The target is a bacterial YbjN domain-containing protein.

Target sequence: MALIESTRVHRISPLDVVERMAAGNNWPFERAGEDEIGLVVTGRWTNYQVSFTWMNEIETLHLACAFDMKVPEPRLADVQKLIAMINEQMWIGHFDVWTQNGVIMFRHALVLAGGVAASGRQCEAVLATALDSCERYFPAGEA

Starting nanobody, numbered sequentially along the chain: QVQLQESGGGLVQPGGSLRLSCAASGTTFRGNLNGWYRQAPGKERELVASIITILLKDYAESVEGRFTISRDNVKNTLYLQMNSLKPEDTAMYYCRDHNRNSWGQGTQVTVSS

Co-folded model of the target and the binder:
């Protein structure tokens, strides 16, 4: 009698790891299935709206960190130049400004290709880097 | 080429609810700015709601607290849940992908007794 080969599909979702991190730190969060989880994290200057998005097709956990500031259209070009100068100094992540709505956002992608599971420590480190970068370059508003 | 197809509009009584959907092809909603706009007869098209992330949403003052924008990135579909509808919400509703600056054809919402 041949043994039936079972298909092993169970793996820990990267968003489950982020959710446990958020719960363990008592951070409010909202989750959309296996796609996205949003956190509100209190920083030194303001609250940050942090999104972790699981891009299953490329096995990538994407972090976006935004704060409550919108760049008026006349200042977009100057802010883009400032952001380019800031990004030259950064080793992890980058800032951009979304020209359609003036939102400044820190973004970084953690590639988990090859069947790598996200660890809580990795998620904490990426988040800590995002917050540190935001507070370093945009203290109390614009730098 | 980008195609956006709205659905879910219709005739509803004041106080009622509708859920609009916008299915996209040729573009990806995930990680991008998407929005719902509306245009009443004789008026300019206006923003109703926009979304970048699950937490980064904006609403027109006239709909705040009554409408909810959301997005299913797996289905590549944008939604607008409209509750407590008023006659003033009567308009053609359009889905927009800001990244490719693309519009759908619209879906009619009519709120009347």
């Amino acid at each position: 009698m041949a043994l039936i080969e079972s298909t092993r599909v169970h793996r820990i979702s990267p968003l489950d790891v982020v959710e446990r991190m958020a719960a363990g730190n008592n951070w409010p969060f909202e989750r959309a299935g296996e796609d996205e989880i949003g956190l509100v994290v209190t920083g030194r200057w303001t609250n940050y709206q942090v999104s972790f998005t699981w891009m299953n097709e490329i096995e990538t956990l994407h972090l976006a960190c935004a704060f409550d500031m919108k760049v008026p259209e006349p200042r977009l070009a100057d802010v883009q130049k400032l952001i380019a100068m800031i990004n030259e100094q950064m080793w992890i992540g980058h800032f951009d400004v979304w020209t359609q709505n003036g939102v400044i956002m820190f973004r970084h992608a953690l590639v988990l290709a090859g069947g790598v599971a996200a660890s809580g420590r990795q998620c904490e480190a990426v988040l800590a880097t995002a917050l540190d970068s935001c507070e370093r370059y945009f203290p109390a508003g614009e730098a | 080429q980008v195609q956006l197809q709205e659905s879910g509009g219709g005739l509803v009584q004041p106080g009622g609810s509708l859920r609009l959907s916008c299915a996209a092809s040729g573009t990806t909603f995930r990680g991008n700015l998407n929005g719902w706009y509306r245009q009443a007869p004789g008026k300019e098209r206006e923003l109703v709601a926009s979304i970048i992330t699950i937490l980064l949403k904006d609403y027109a003052e006239s709909v705040e607290g009554r409408f909810t924008i959301s997005r299913d990135n797996v289905k590549n579909t944008l939604y607008l849940q409209m509750n407590s509808l008023k006659p003033e919400d009567t308009a053609m509703y359009y889905c927009r992908d800001h990244n490719r600056n693309s519009w759908g054809q619209g879906t009619q919402v009519t709120v009347s007794s």

Nothing here is measured experimentally; all structures and binding effects are computational predictions.

## Mutant 1: R30H+I54R

Binder Arg30, in CDR1, forms salt bridges with target Asp35 and Glu57. Binder Ile54, in CDR2, rests against target Glu30 and Glu36. Frankly, this mutant looks like a large step backward in predicted binding. It cannot be placed reliably on the target, so contacts cannot tell us which mutation is responsible.

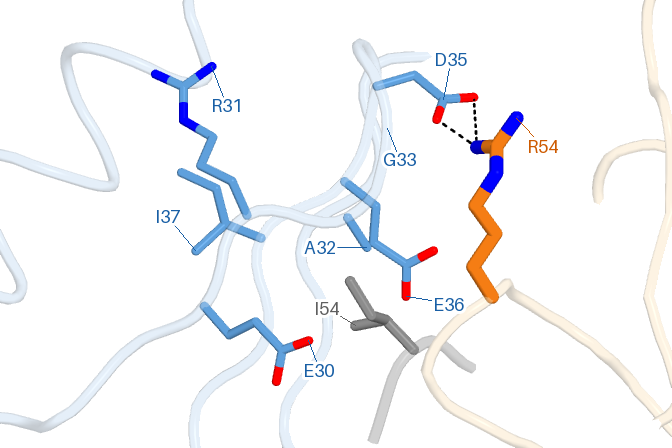
I54R near target Glu30 and Glu36, with the old side chain gray, the new one orange and target residues blue. Dashes in these pictures mark polar contacts in a single prediction; the text follows the consensus of the predictions, so the two can differ.

## Mutant 2: G31V+I54V

Binder Gly31, in CDR1, only grazes target Trp98, while binder Ile54 lies on target Glu30 and Glu36. Set against the incumbent, still the starting design, the prediction is about equivalent. Val31 reaches target Thr53 and His62. Val54 keeps the old contacts, including a backbone hydrogen bond to Glu36, and adds target Ala32. Both valines seem tolerated, but neither is carried forward.

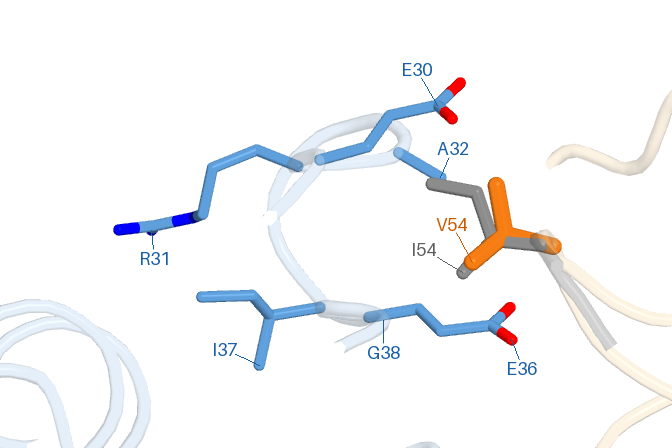
I54V beside target Glu30, Ala32 and Glu36.

## Mutant 3: I52V+L56F+D58A

In the binder's CDR2, Ile52 contacts target Trp98 and Met105, Leu56 contacts target Gln49 and Ala66, and Asp58 forms a salt bridge with target Lys70. With these mutations, predicted binding comes out far weaker than for the incumbent. No trustworthy arrangement emerges. Alanine cannot keep the salt bridge, but that is only one possible cause.

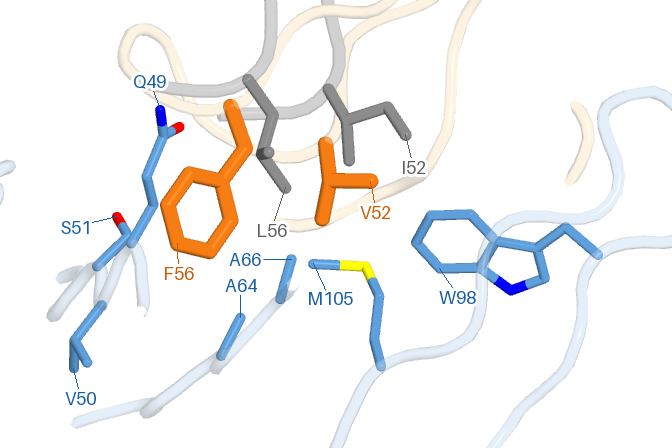
L56F+I52V near target Gln49, Ala66, Trp98 and Met105.

## Mutant 4: G31V+I54V+H98P

The valine mutations of mutant 2 return, joined by a change to binder His98, a CDR3 residue that leans on target Gln100. This mutant looks like a step backward in the prediction, and its position on the target is uncertain. Since the valines alone are neutral, proline is the likely cause, perhaps because its ring constrains the CDR3 backbone.

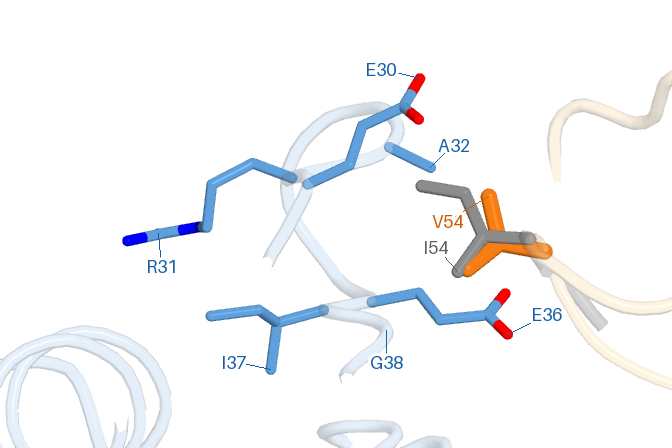
I54V with target Glu30, Ala32 and Glu36 nearby.

## Mutant 5: L33N+L55K

Binder Leu33, in CDR1, touches target Trp98 and Gln100. Binder Leu55, in CDR2, lies across target Gly38, Leu39 and Gln49. Compared with the incumbent, the computed result is better, and both mutations are carried forward.

Lys55 keeps leucine's contacts, extends them to target Val50 and Ser51, and forms a salt bridge with target Glu30. Lysine plausibly suits this site because its hydrocarbon stem covers the strands while its charged tip reaches an acid. Asn33 makes only slight contact, but binder Ser50 gains a hydrogen bond to target Gln100, so either mutation may contribute.

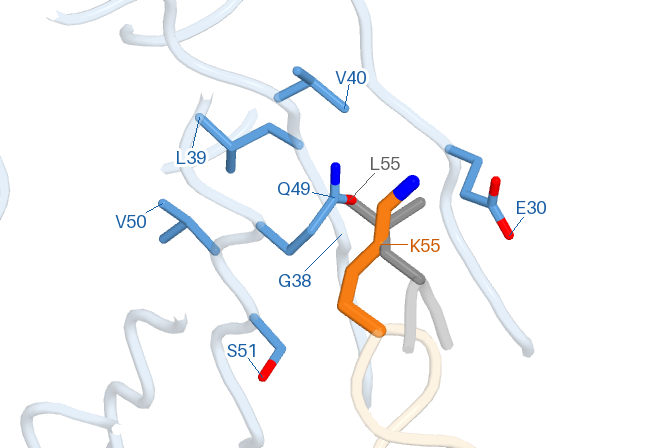
L55K among target Glu30, Gly38, Gln49 and Ser51.

## Mutant 6: N33I+S50T

Binder Asn33 brushes target Trp98 and Gln100, and binder Ser50, in CDR2, hydrogen-bonds to that glutamine. With N33I+S50T, modelled binding comes out much weaker than for the incumbent. Ile33 settles against Trp98, but Thr50 lacks the hydrogen bond despite keeping a hydroxyl. The added bulk at either position may disturb the fit around Gln100.

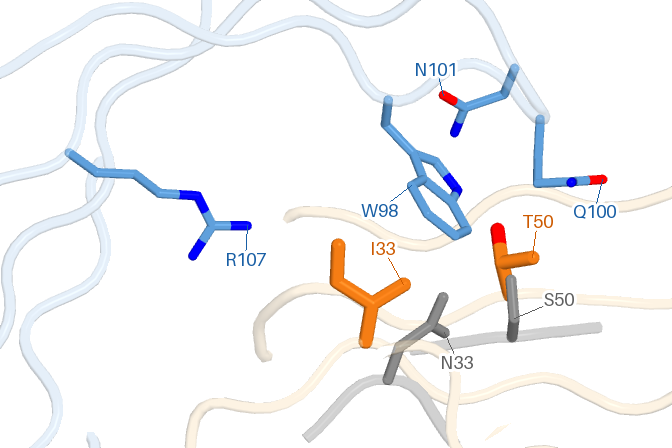
S50T+N33I near target Trp98, Gln100 and Asn101.

## Mutant 7: S50I+K55R

Binder Ser50 bonds to target Gln100, while binder Lys55 pairs with target Glu30 and covers the neighboring strands. Honestly, the mutant looks like a major predicted setback. Ile50 touches target Trp98 but has no hydroxyl to offer. Arg55 keeps the salt bridge and hydrogen-bonds to target Gln49, yet leaves target Leu39, Val50 and Ser51. Preserving the charge apparently cannot offset these losses.

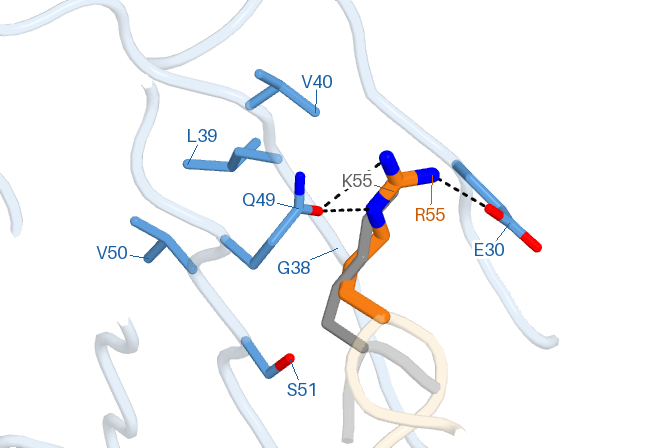
K55R beside target Glu30, Gly38 and Gln49.

## Mutant 8: I54W+L56Y

Binder Ile54 sits against target Glu30, Ala32 and Glu36, and binder Leu56 now touches target Met105. Relative to the incumbent, the prediction is far worse. The binder finds no dependable placement. Large aromatic rings may crowd CDR2 against the target's strands, but there are no contacts to confirm this.

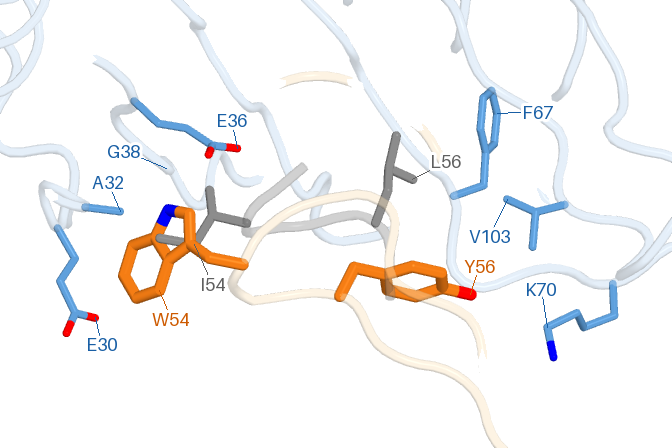
I54W+L56Y near target Glu30, Glu36, Lys70 and Val103.

## Mutant 9: S50F+K55S

These mutations replace binder Ser50, the partner of target Gln100, and binder Lys55, the partner of target Glu30. With both, computed binding comes out far weaker than for the incumbent. Phe50 lies against target Trp98 and Asn101. Ser55 hydrogen-bonds to the backbone of target Val50, but it is short and uncharged, so the salt bridge and most of lysine's packing disappear. Both changes plausibly cost something.

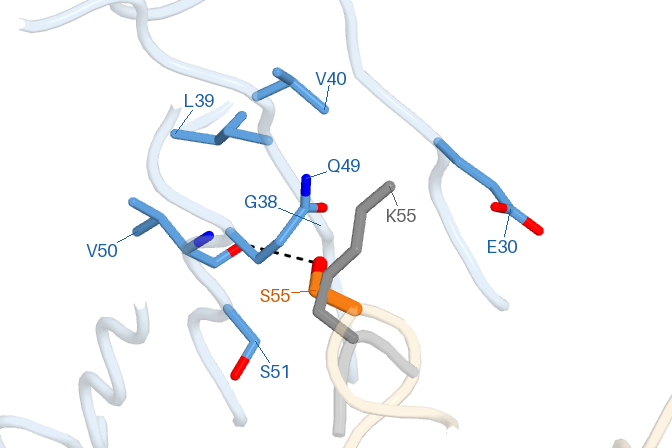
K55S beside target Glu30, Gln49 and Val50.

## Mutant 10: R30Q+S50H

Binder Arg30 forms salt bridges with target Asp35 and Glu57 and also contacts target Thr53, Met55 and Asn56. Binder Ser50 bonds to target Gln100. In the prediction, this mutant looks like a long step backward. Gln30 trades the salt bridges for hydrogen bonds to Asp35 and the backbone of target Trp54, while His50 scarcely reaches Gln100. This comparison alone cannot separate their effects.

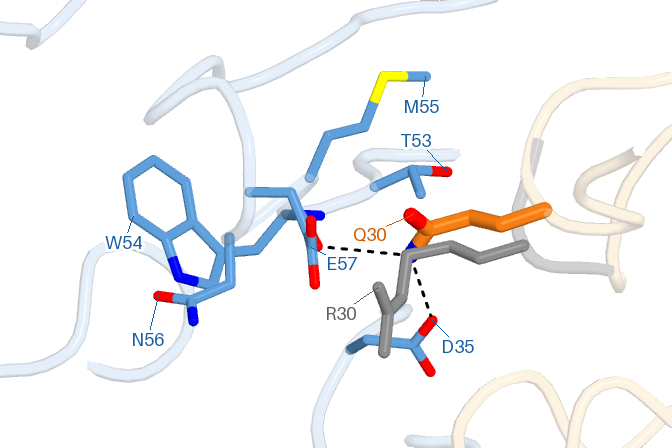
R30Q near target Asp35, Trp54 and Glu57.

## Mutant 11: I52F+T53E

In CDR2, binder Ile52 rests on target Trp98, and binder Thr53 hydrogen-bonds to target Ser51. Against the incumbent, the computed result is worse. Phe52 spreads onto target Met105 and Arg107, and Glu53 bonds to target His62 instead of Ser51. Meanwhile, binder Arg30 loses target Met55 and Asn56. The larger side chains may gain local contacts by shifting the binder away from others.

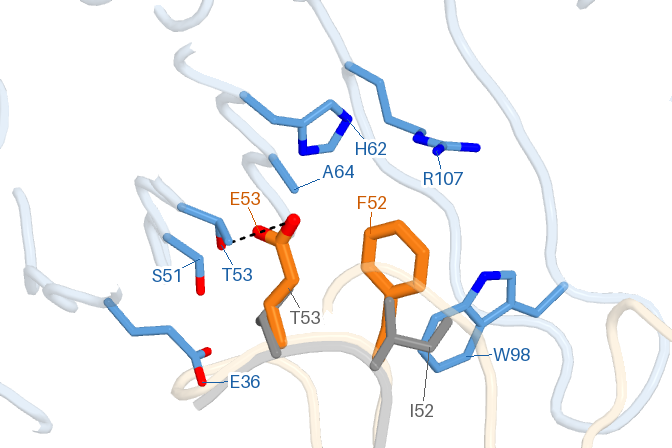
T53E+I52F among target Ser51, His62, Trp98 and Arg107.

## Mutant 12: N33H+I52T+T53E

Binder Asn33 skims target Trp98 and Gln100, binder Ile52 contacts the same tryptophan, and binder Thr53 bonds to target Ser51. With all three replaced, predicted binding comes out much weaker than for the incumbent. The modelled complex is too uncertain to interpret. T53E recurs from mutant 11, which makes it suspect without isolating it.

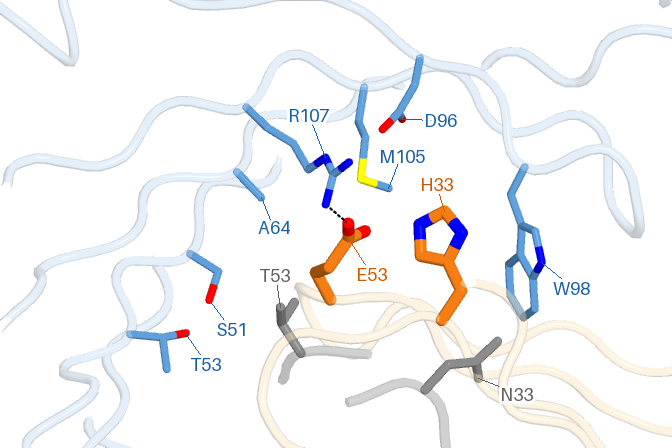
T53E+N33H near target Ser51, Trp98 and Arg107.

## Mutant 13: R30Q+I54V

Binder Arg30 pairs with target Asp35 and Glu57, and binder Ile54 lies on target Glu30, Ala32 and Glu36. This mutant looks like an improvement in predicted binding, and both mutations are carried forward.

Gln30 hydrogen-bonds to Asp35 and the backbone of target Trp54 while staying against target Thr53 and Met55. Val54 covers the same residues as isoleucine with less bulk. Neither earns sole credit, but a neutral amide evidently can serve beside these acids. That also points to S50H as the likelier problem in mutant 10.

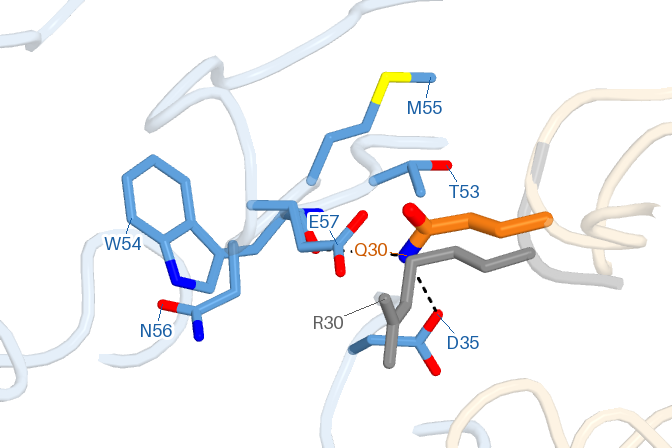
R30Q beside target Asp35, Thr53, Trp54 and Met55.

## Mutant 14: S50I+H98F

Binder Ser50 hydrogen-bonds to target Gln100, which binder His98 now only grazes. Next to the incumbent, the prediction is far worse. Phe98 lies against target Trp98 and Gln100, and Ile50 touches target Asn101. However, the serine's hydrogen bond is gone, and binder Leu47 loses its contact with Gln100. Extra hydrophobic contact seems a poor substitute for that polar fit.

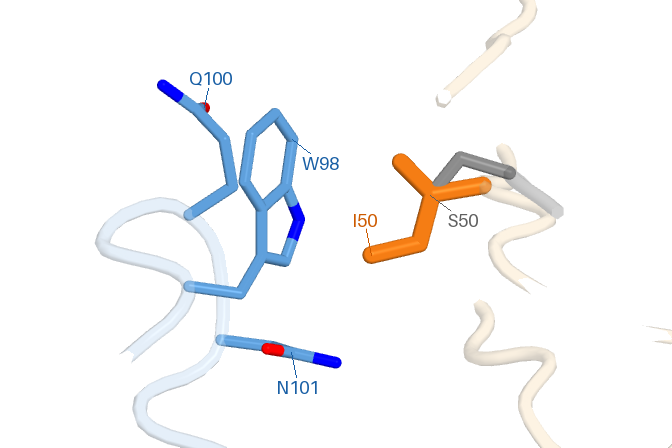
S50I near target Trp98, Gln100 and Asn101.

## Mutant 15: I52M+V54H

Binder Ile52 touches target Trp98, and binder Val54 touches target Glu30, Ala32 and Glu36. With I52M+V54H, expected binding comes out far weaker than for the incumbent. Met52 adds target Ala64 and Met105, and His54 hydrogen-bonds to Glu36 and the Glu30 backbone. Elsewhere, binder Ser50 switches from target Gln100 to Asn101, and binder Lys55 leaves target Gln49 and Val50. The new contacts may displace more useful ones.

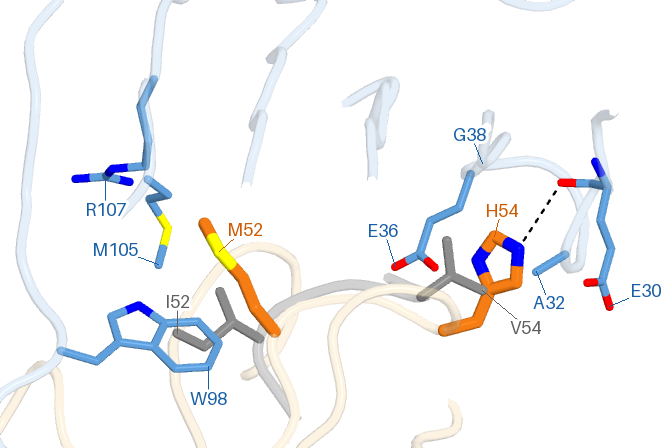
V54H+I52M among target Glu30, Glu36, Trp98 and Met105.

## Mutant 16: F29L+G31L+R100T

Binder Gly31 makes only glancing contact with target Met55. Binder Phe29, in CDR1, and Arg100, in CDR3, have no lasting contact with the target. Compared with the incumbent, the computed result is better, and all three mutations are kept.

Leu31 nestles against target Thr53, Met55 and His62, plausibly covering surface that glycine leaves open. Leu29 and Thr100 still make no consistent contact, although indirect effects remain possible. Valine at binder position 31 reaches part of this patch in mutant 2 without a gain, so leucine's longer reach may matter.

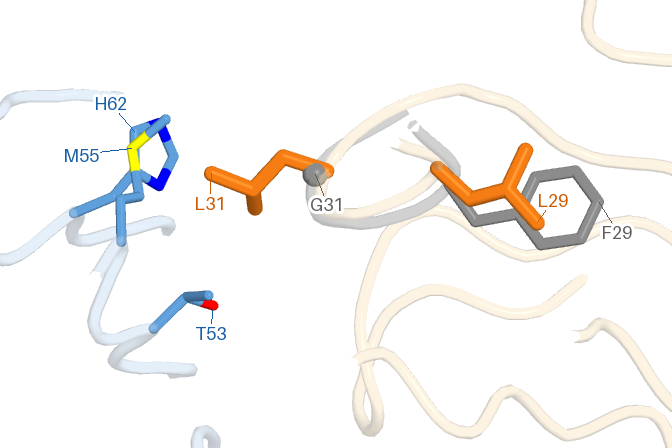
G31L+F29L with target Thr53, Met55 and His62.

## Mutant 17: I52V+L56F

Binder Ile52 rests on target Trp98, and binder Leu56 on target Met105. Against the incumbent, predicted binding is worse. Val52 keeps its contact, and Phe56 spreads over target Gln49, Ala64, Cys65, Ala66 and Trp98. Yet binder Ser50 loses its bond to target Gln100, and binder Lys55 loses Gln49. The ring may make room for itself at its neighbors' expense.

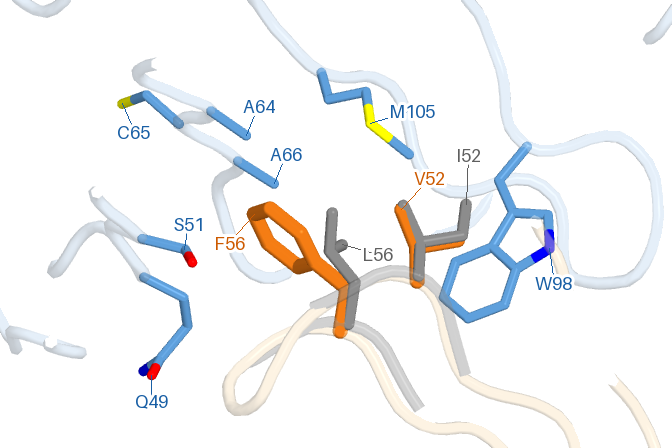
L56F+I52V among target Gln49, Ala66, Trp98 and Met105.

## What this target wants

The best design is mutant 16, which carries F29L+R30Q+G31L+L33N+I54V+L55K+R100T. It is predicted to bind far better than the starting nanobody, and its interface is modelled with confidence.

Final sequence: QVQLQESGGGLVQPGGSLRLSCAASGTTLQLNNNGWYRQAPGKERELVASIITVKLKDYAESVEGRFTISRDNVKNTLYLQMNSLKPEDTAMYYCRDHNTNSWGQGTQVTVSS

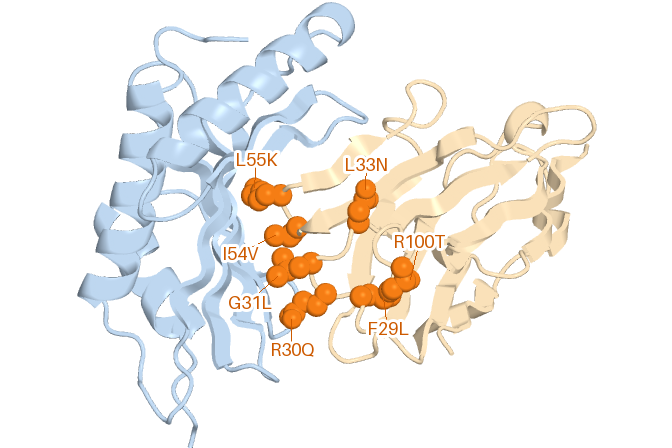
The whole final complex, with the target pale blue, the binder pale orange and side chains that differ from the start as orange spheres.

In the binder's CDR1, the predictions favor a hydrogen-bonding glutamine at position 30, facing target Asp35 and the Trp54 backbone, and a hydrophobic leucine at 31, covering target Thr53, Met55 and His62. Binder framework residue Asn73 also bonds to Asp35.

In CDR2, they favor a small serine at 50 to bond with target Gln100, which binder Asp58 also engages, and threonine at 53 to bond with target Ser51. Modest aliphatic side chains suit the packing positions: Ile52 on target Trp98, Val54 on target Ala32 and Glu36, and Leu56 on target Met105. Position 55 favors a long, flexible lysine lying across the strands toward target Glu30, although the final model shows packing there rather than a salt bridge.

The predictions disfavor mutants that enlarge binder position 50 or 54, replace Ile52 or Lys55, or put glutamate at 53, an aromatic ring at 56 or proline at 98. These changes all come in combinations, so individual blame is an inference. The recurring pattern is that added contacts do not pay when the fit around target Gln100 and binder Lys55 is disturbed.